# Fitting a nanobody to an ABM domain

How does a binder grip a surface that mixes greasy side chains with charged ones? On this ABM domain-containing protein from Hyphomicrobiales, methionines and leucines lie close to lysines, so a nanobody must cover the former while giving the latter polar partners or water.

Target sequence: MQSKVIELVSFSLKPSADPGAFLSDNAAVEAFCRGQEGFVSRRLSRDDNGGWVDCVEWESMEAAQAAAKAIGKAEGVGPWLAAIDMDGLAMRHLTVQAAL

Starting nanobody: QVQLQESGGGLVQPGGSLRLSCAASGDKIHIWAWGWYRQAPGHQRELVAVKILGGIPFYTESVKGRFTISRDNARKMVYLQMNSLKPEDTAVYYCNADILAKVGGDDVFYDYWGQGTQVTVSS

The two are predicted to dock like this:
Amino acid sequence: MQSKVIELVSFSLKPSADPGAFLSDNAAVEAFCRGQEGFVSRRLSRDDNGGWVDCVEWESMEAAQAAAKAIGKAEGVGPWLAAIDMDGLAMRHLTVQAAL
Amino acid sequence: QVQLQESGGGLVQPGGSLRLSCAASGDKIHIWAWGWYRQAPGHQRELVAVKILGGIPFYTESVKGRFTISRDNARKMVYLQMNSLKPEDTAVYYCNADILAKVGGDDVFYDYWGQGTQVTVSS
């Protein structure tokens, strides 16, 4: 029985990026996630200071890592990824210990 | 133009250690993921280790506990520390990276490969 995994990615957008366009481009990321084996759910959130969190639940660590390796080559995802300030991006994988 | 350059391969006795290095060149690049792959004669290329951003590294089962991948983001380098080497580890080792790079002023994601470095584990 595999433990579910939360992939937690925090970031800011590049100063030149338009948040509205970023949200429009997000449709490609939604399509990618739906096609990935082991995808459970996703929440893309923003705070009041321009910080973003992409919180994705996967059925396993293996599914999370496979998706993370594949997303850069996914059709249509490039503009979404290119808007992100990669210098400040942080990614964590967390094993779910309790859920309701 | 992005290029990957491996170093650190060589001949080593069983039980020995080697450290592979790989450097990415290019202006204003961001390395999404580093990987090490290997290919032995008569076999398909196989994944050895991958490190995606700050996440937990993945290792193929045959190298778990013996190999360690690490990255130095400031120097745009990835390393593979290979301990307790076995004859079965003999292969050409390839550095791989998923990189966001500017091409003609646009940010583009590409999958890049090094030329390979030979690791030979033999008495």
């Amino acid at each position: 029985m595999q433990s579910k995994v939360i992939e937690l990615v925090s970031f800011s957008l590049k100063p030149s990026a338009d948040p509205g366009a970023f949200l429009s481009d997000n449709a490609a990321v939604e399509a990618f996630c739906r096609g990935q084996e082991g995808f459970v759910s996703r929440r893309l959130s923003r705070d009041d200071n321009g910080g973003w969190v992409d919180c994705v639940e996967w059925e396993s660590m293996e599914a999370a890592q496979a998706a993370a390796k594949a997303i850069g080559k996914a059709e249509g995802v490039g503009p979404w990824l290119a808007a992100i300030d990669m210098d400040g991006l942080a990614m964590r994988h967390l094993t779910v210990q309790a859920a309701l | 133009q992005v290029q990957l350059q491996e170093s650190g391969g060589g001949l080593v006795q069983p039980g020995g250690s080697l450290r592979l290095s790989c450097a990415a060149s290019g202006d204003k690049i961001h390395i999404w993921a580093w990987g090490w792959y290997r290919q032995a004669p008569g076999h398909q290329r196989e994944l050895v280790a991958v490190k995606i951003l700050g996440g937990i590294p993945f290792y193929t089962e045959s190298v778990k506990g013996r190999f360690t991948i690490s990255r130095d983001n400031a120097r745009k380098m990835v390393y593979l520390q290979m301990n307790s080497l076995k004859p079965e580890d003999t292969a050409v080792y390839y550095c791989n990276a998923d990189i966001l790079a500017k091409v003609g002023g646009d940010d583009v994601f590409y999958d890049y490969w090094g030329q390979g470095t030979q690791v030979t584990v033999s008495s």

Numbering is sequential along each chain, with no antibody scheme applied. All structures and effects on binding here are a prediction model's plausible guesses, not measurements. Every substitution is in the nanobody and is judged against the parent sequence, the best design so far.

## L53H and G55Q

In CDR2, L53 rests on the target's L89 and M91, while G55 grazes M91 and H93. What do two polar replacements do here? They are predicted to destabilize the complex. No reliable binding arrangement emerges; histidine may suit the greasy patch poorly, or the loop may need glycine's flexibility.

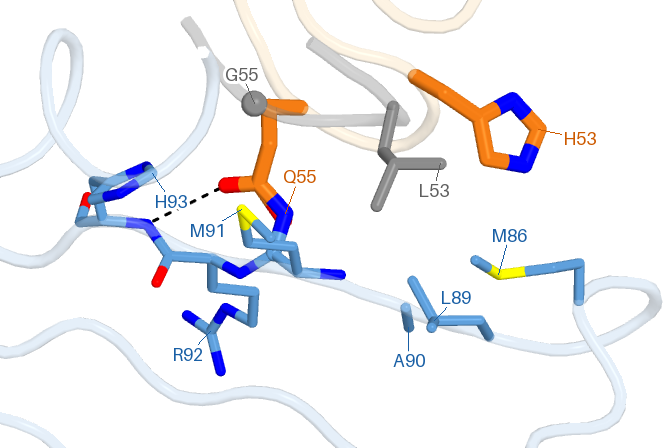
L53H and G55Q near target L89, M91 and H93, with old side chains gray, new ones orange and target residues blue. In every panel, a dashed line is a polar contact in that particular model; the text follows the consensus of the predictions, so the two can differ.

## F109Y

CDR3's F109 lies against target G72 and L81. What does adding a hydroxyl do? The prediction is a less stable complex. The nanobody's placement becomes uncertain, perhaps because the hydroxyl sheds water without finding a partner.

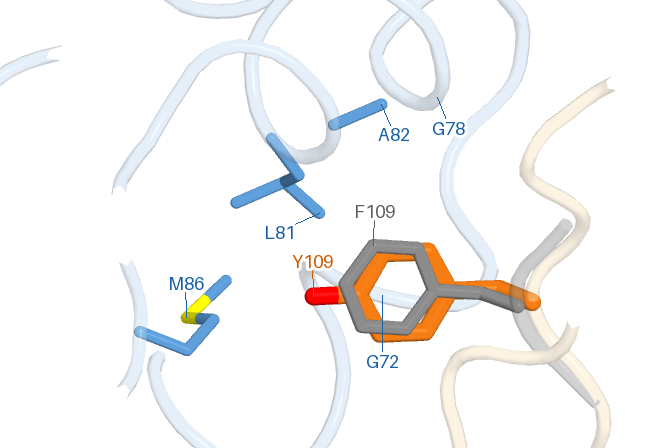
F109Y beside target G72 and L81.

## V50L, I52L and D107S

V50 in CDR2 skims target K69, and I52 contacts Q65, A68, K69 and M91. D107 in CDR3 forms a salt bridge with target K14 and touches A82. How do two leucines and a serine fare? Together they are predicted to destabilize the complex. With no dependable structure, altered packing and lost charge both remain suspects.

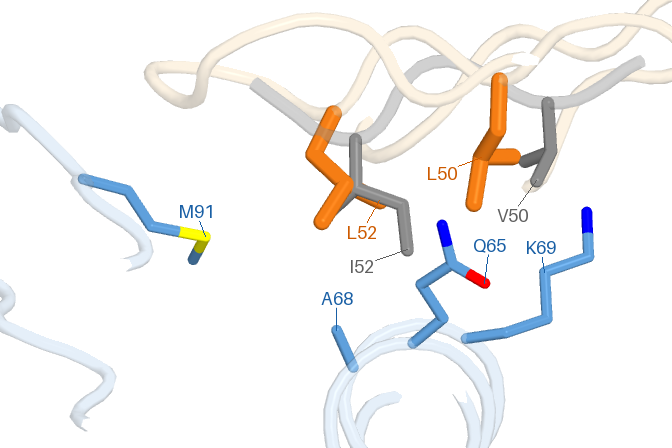
V50L and I52L near target Q65, A68, K69 and M91.

## L53I, F58W and D107F

L53 covers target L89 and M91, CDR2's F58 brushes Q65, and D107 pairs with K14. What follows from a greasier set? Predicted stability falls. The model cannot settle the interface, and although phenylalanine cannot make aspartate's salt bridge, no substitution can be singled out.

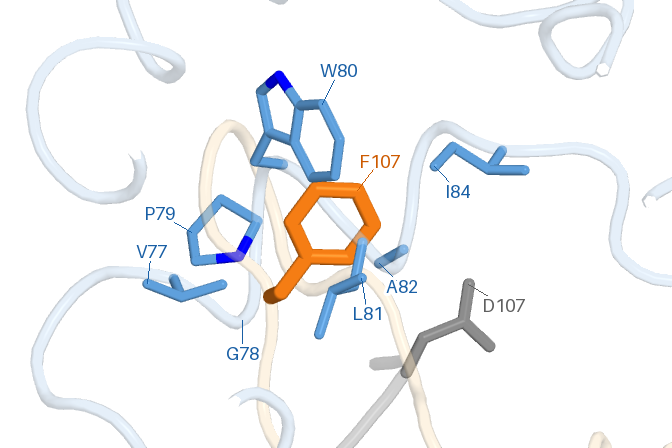
D107F laid onto the parent's pose, near target L81 and A82.

## G54Y

G54 in CDR2 only just reaches target M91. What happens with a ring there? Tyrosine is predicted to destabilize the complex. No clear docking remains, possibly because the loop needs glycine's small size or backbone freedom.

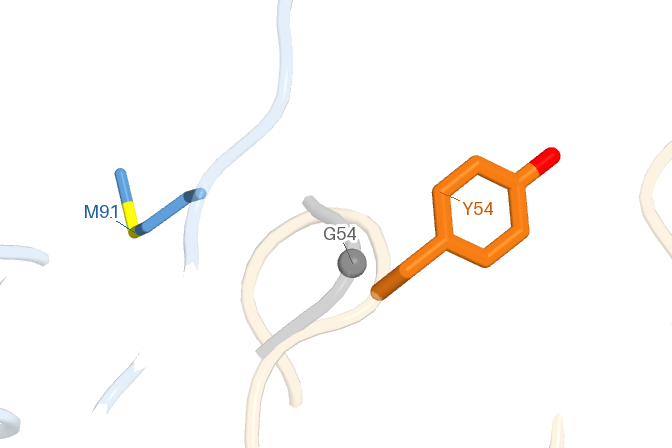
G54Y beside target M91.

## W32I, I52S and L53Y

CDR1's W32 hydrogen-bonds to the backbone of target A68 and presses against I71, L81 and M86. I52 and L53 share M91. What comes of changing all three? The computed complex is less stable. Its geometry is unresolved, but losing tryptophan's broad ring and hydrogen-bond donor is one plausible cost.

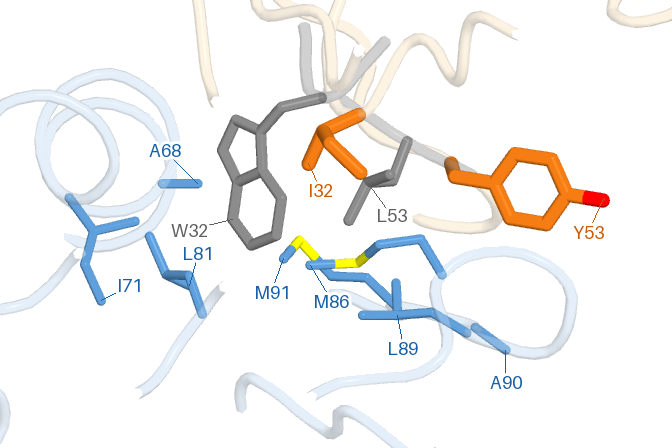
W32I and L53Y near target A68, I71, L81, M86 and L89.

## V50L and D107R

V50 sits at the edge of target K69, and D107 pairs with K14. How does a charge reversal fare alongside a larger aliphatic residue? Destabilization is predicted. There is no trustworthy structure; arginine could repel K14, though leucine may also contribute.

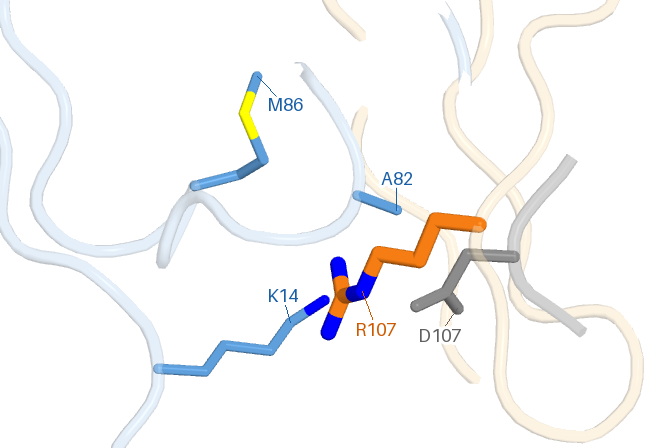
D107R near target K14 and A82.

## F58E and V108E

F58 lightly touches target Q65, and CDR3's V108 has no lasting target contact. What do two acids change? Predicted stability is essentially unchanged, and the parent sequence stays. E58 lies against Q65 while E108 remains unengaged, suggesting tolerant positions.

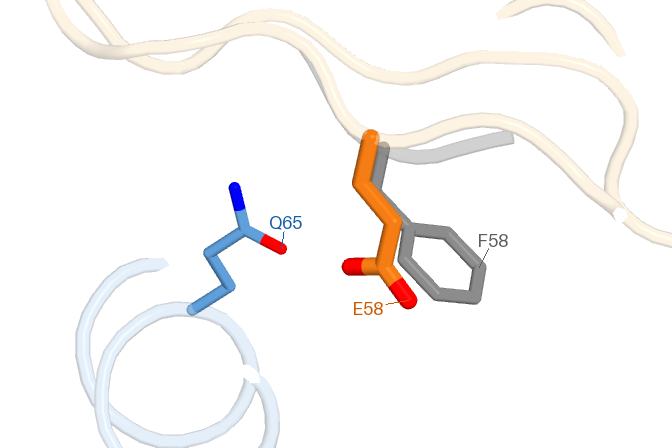
F58E beside target Q65.

## L100F

L100 in CDR3 makes only glancing contact with target M86. What does an aromatic ring do in its place? This trial is predicted to stabilize the complex, and L100F enters the parent sequence. F100 meets both L81 and M86, so its broader face probably covers nonpolar surface that leucine leaves open.

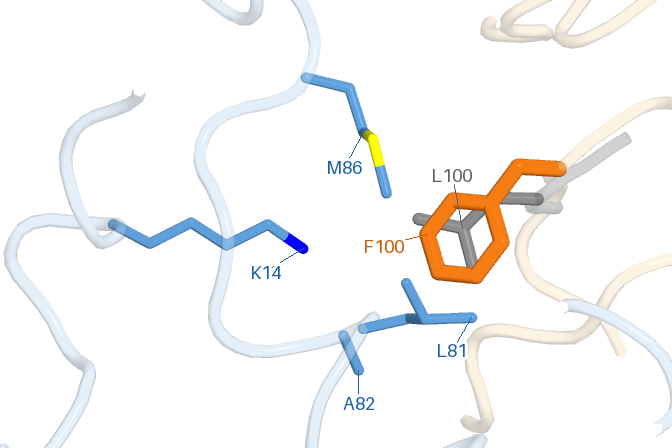
L100F near target L81, A82 and M86.

## L53W, D106K and F109Y

L53 contacts target L89 and M91, F109 contacts G72 and L81, and CDR3's D106 has no steady partner. How do two larger side chains and a reversed charge behave? They are predicted to destabilize the complex greatly. No credible placement survives. F109Y is already unfavorable alone, and tryptophan may add crowding.

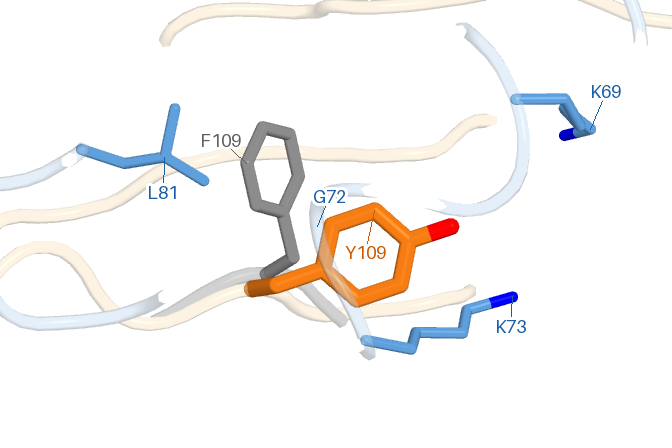
F109Y laid onto the parent's pose, near target G72, K73 and L81.

## D107A

D107 touches target A82 and bridges to K14. What if only a methyl group remains? A large destabilization is predicted. The binding arrangement becomes unreliable, and this lone substitution suggests that the carboxylate helps position CDR3.

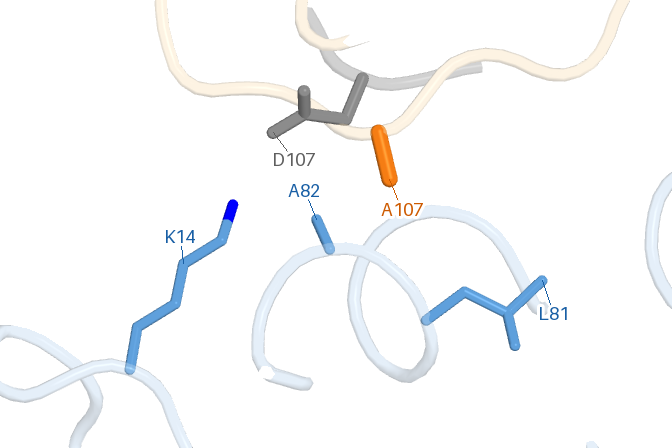
D107A near target K14 and A82.

## G55I, F100Y and D107M

G55 grazes target M91, F100 covers L81 and M86, and D107 engages K14. What does enlarging all three do? The complex is predicted to lose stability. No firm structure apportions the loss among a stiffer CDR2, an added hydroxyl and a missing charge.

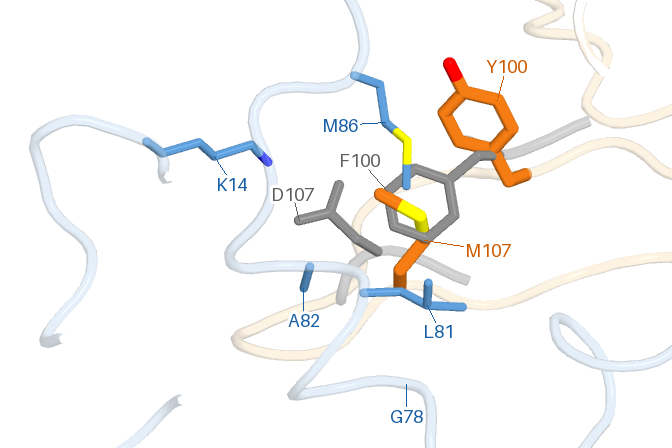
F100Y and D107M near target K14, L81 and M86.

## D107N

What if D107, paired with target K14 and touching A82, keeps its shape but loses its charge? Asparagine is predicted to destabilize the complex. It still touches A82 but makes no salt bridge, which suggests that charge matters here beyond shape.

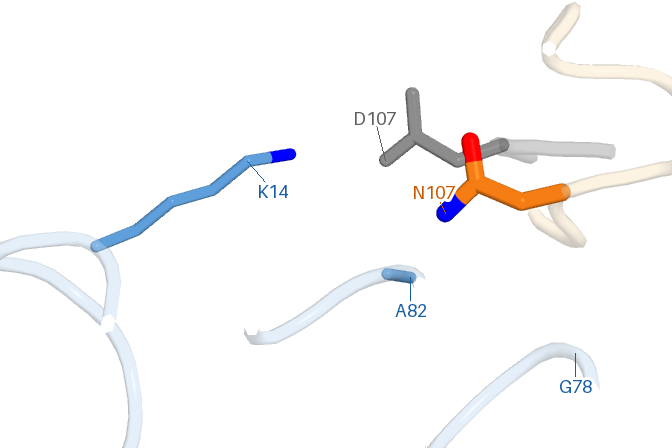
D107N near target K14 and A82.

## F58I and F100L

In the parent sequence, F58 rests on target Q65 and F100 on L81 and M86. How do aliphatic replacements compare? Modelled stability drops. I58 keeps Q65, but L100 contacts A82 instead, and D107's salt bridge disappears. Undoing the earlier gain at position 100 is the likelier cause.

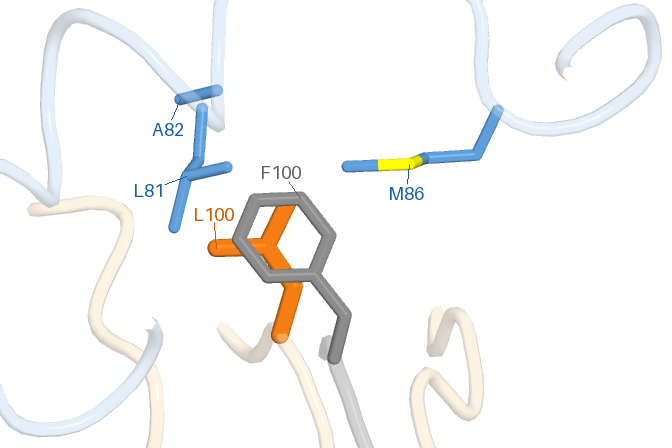
F100L near target L81, A82 and M86.

## A33S and F58L

A33 in CDR1 barely reaches target K69, while F58 leans on Q65. What do serine and leucine bring? The pair is predicted to stabilize the complex, and both join the parent sequence. S33 hydrogen-bonds to K69, and L58 retains Q65. The new bond is an appealing explanation, but neither substitution is tested alone.

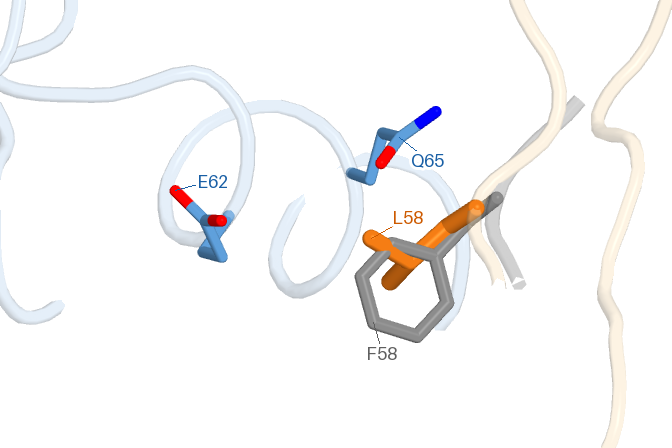
F58L near target E62 and Q65.

## D107N and F109Y

D107 contacts target K14 and A82, and F109 now lies against G72 and K73. What do these substitutions do together in this setting? They are predicted to destabilize the complex.

Y109 keeps its neighbors, while N107 trades the salt bridge for hydrogen bonds to the backbone of target L81 and I84. The nanobody's K102 pairs with target D87, and its G105 backbone bonds to K14. However, W32 slips from target I71 and M86 onto L89, which L53 loses. The new polar contacts apparently cannot repay the lost bridge and disturbed packing.

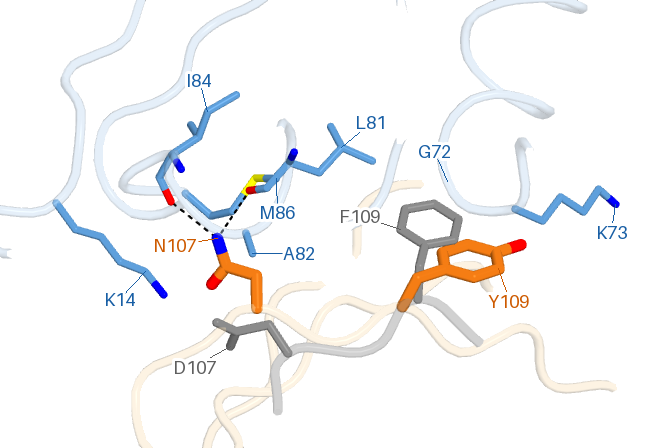
D107N and F109Y near target K14, G72, K73, L81 and I84.

## L58I, K102E and D106K

L58 touches target Q65, while K102 and D106 in CDR3 have no persistent target contact. What do an isomer swap and two charge reversals do? Stabilization is predicted, and all three are kept. I58 still touches Q65, and E102 and K106 remain unengaged, so the contacts do not explain the gain.

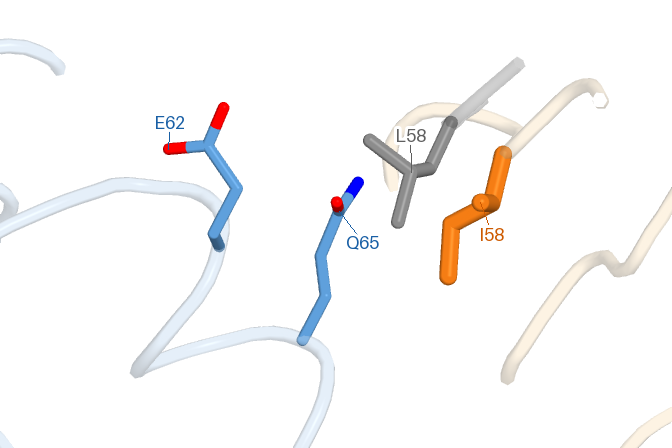
L58I near target E62 and Q65.

## What this target asks of a binder

The best design carries A33S, F58I, L100F, K102E and D106K. It is predicted to form a far more stable complex than the starting nanobody, with moderate confidence in the modelled interface.

Final nanobody: QVQLQESGGGLVQPGGSLRLSCAASGDKIHIWSWGWYRQAPGHQRELVAVKILGGIPIYTESVKGRFTISRDNARKMVYLQMNSLKPEDTAVYYCNADIFAEVGGKDVFYDYWGQGTQVTVSS

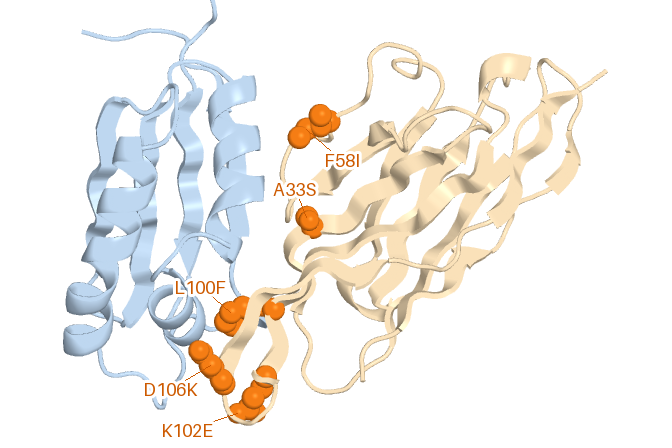
The final complex, with the target pale blue, the nanobody pale orange and side chains that differ from the start as orange spheres.

The predictions favor nonpolar cover for the target's greasy surface: the nanobody's W32 and F100 over L81 and M86, I52 and L53 over M91, and F109 against G72 and K73. Small polar and acidic side chains suit the target's lysines, with S33 bonding to K69, D98 bridging K69 and K73, and D111 pairing with K73. The nanobody's H30 also bonds to target D87, and its I56 backbone to Q65.

Aspartate is favored at nanobody position 107, since every variant replacing it fares worse, although its bridge to K14 is absent from the final model. Position 58 appears tolerant and ends as isoleucine. The predictions discourage removing the charge at 107 or placing tyrosine at 54 or 109. More tentatively, because the evidence comes from combined substitutions, they argue for leaving W32, V50, I52, L53 and G55 alone.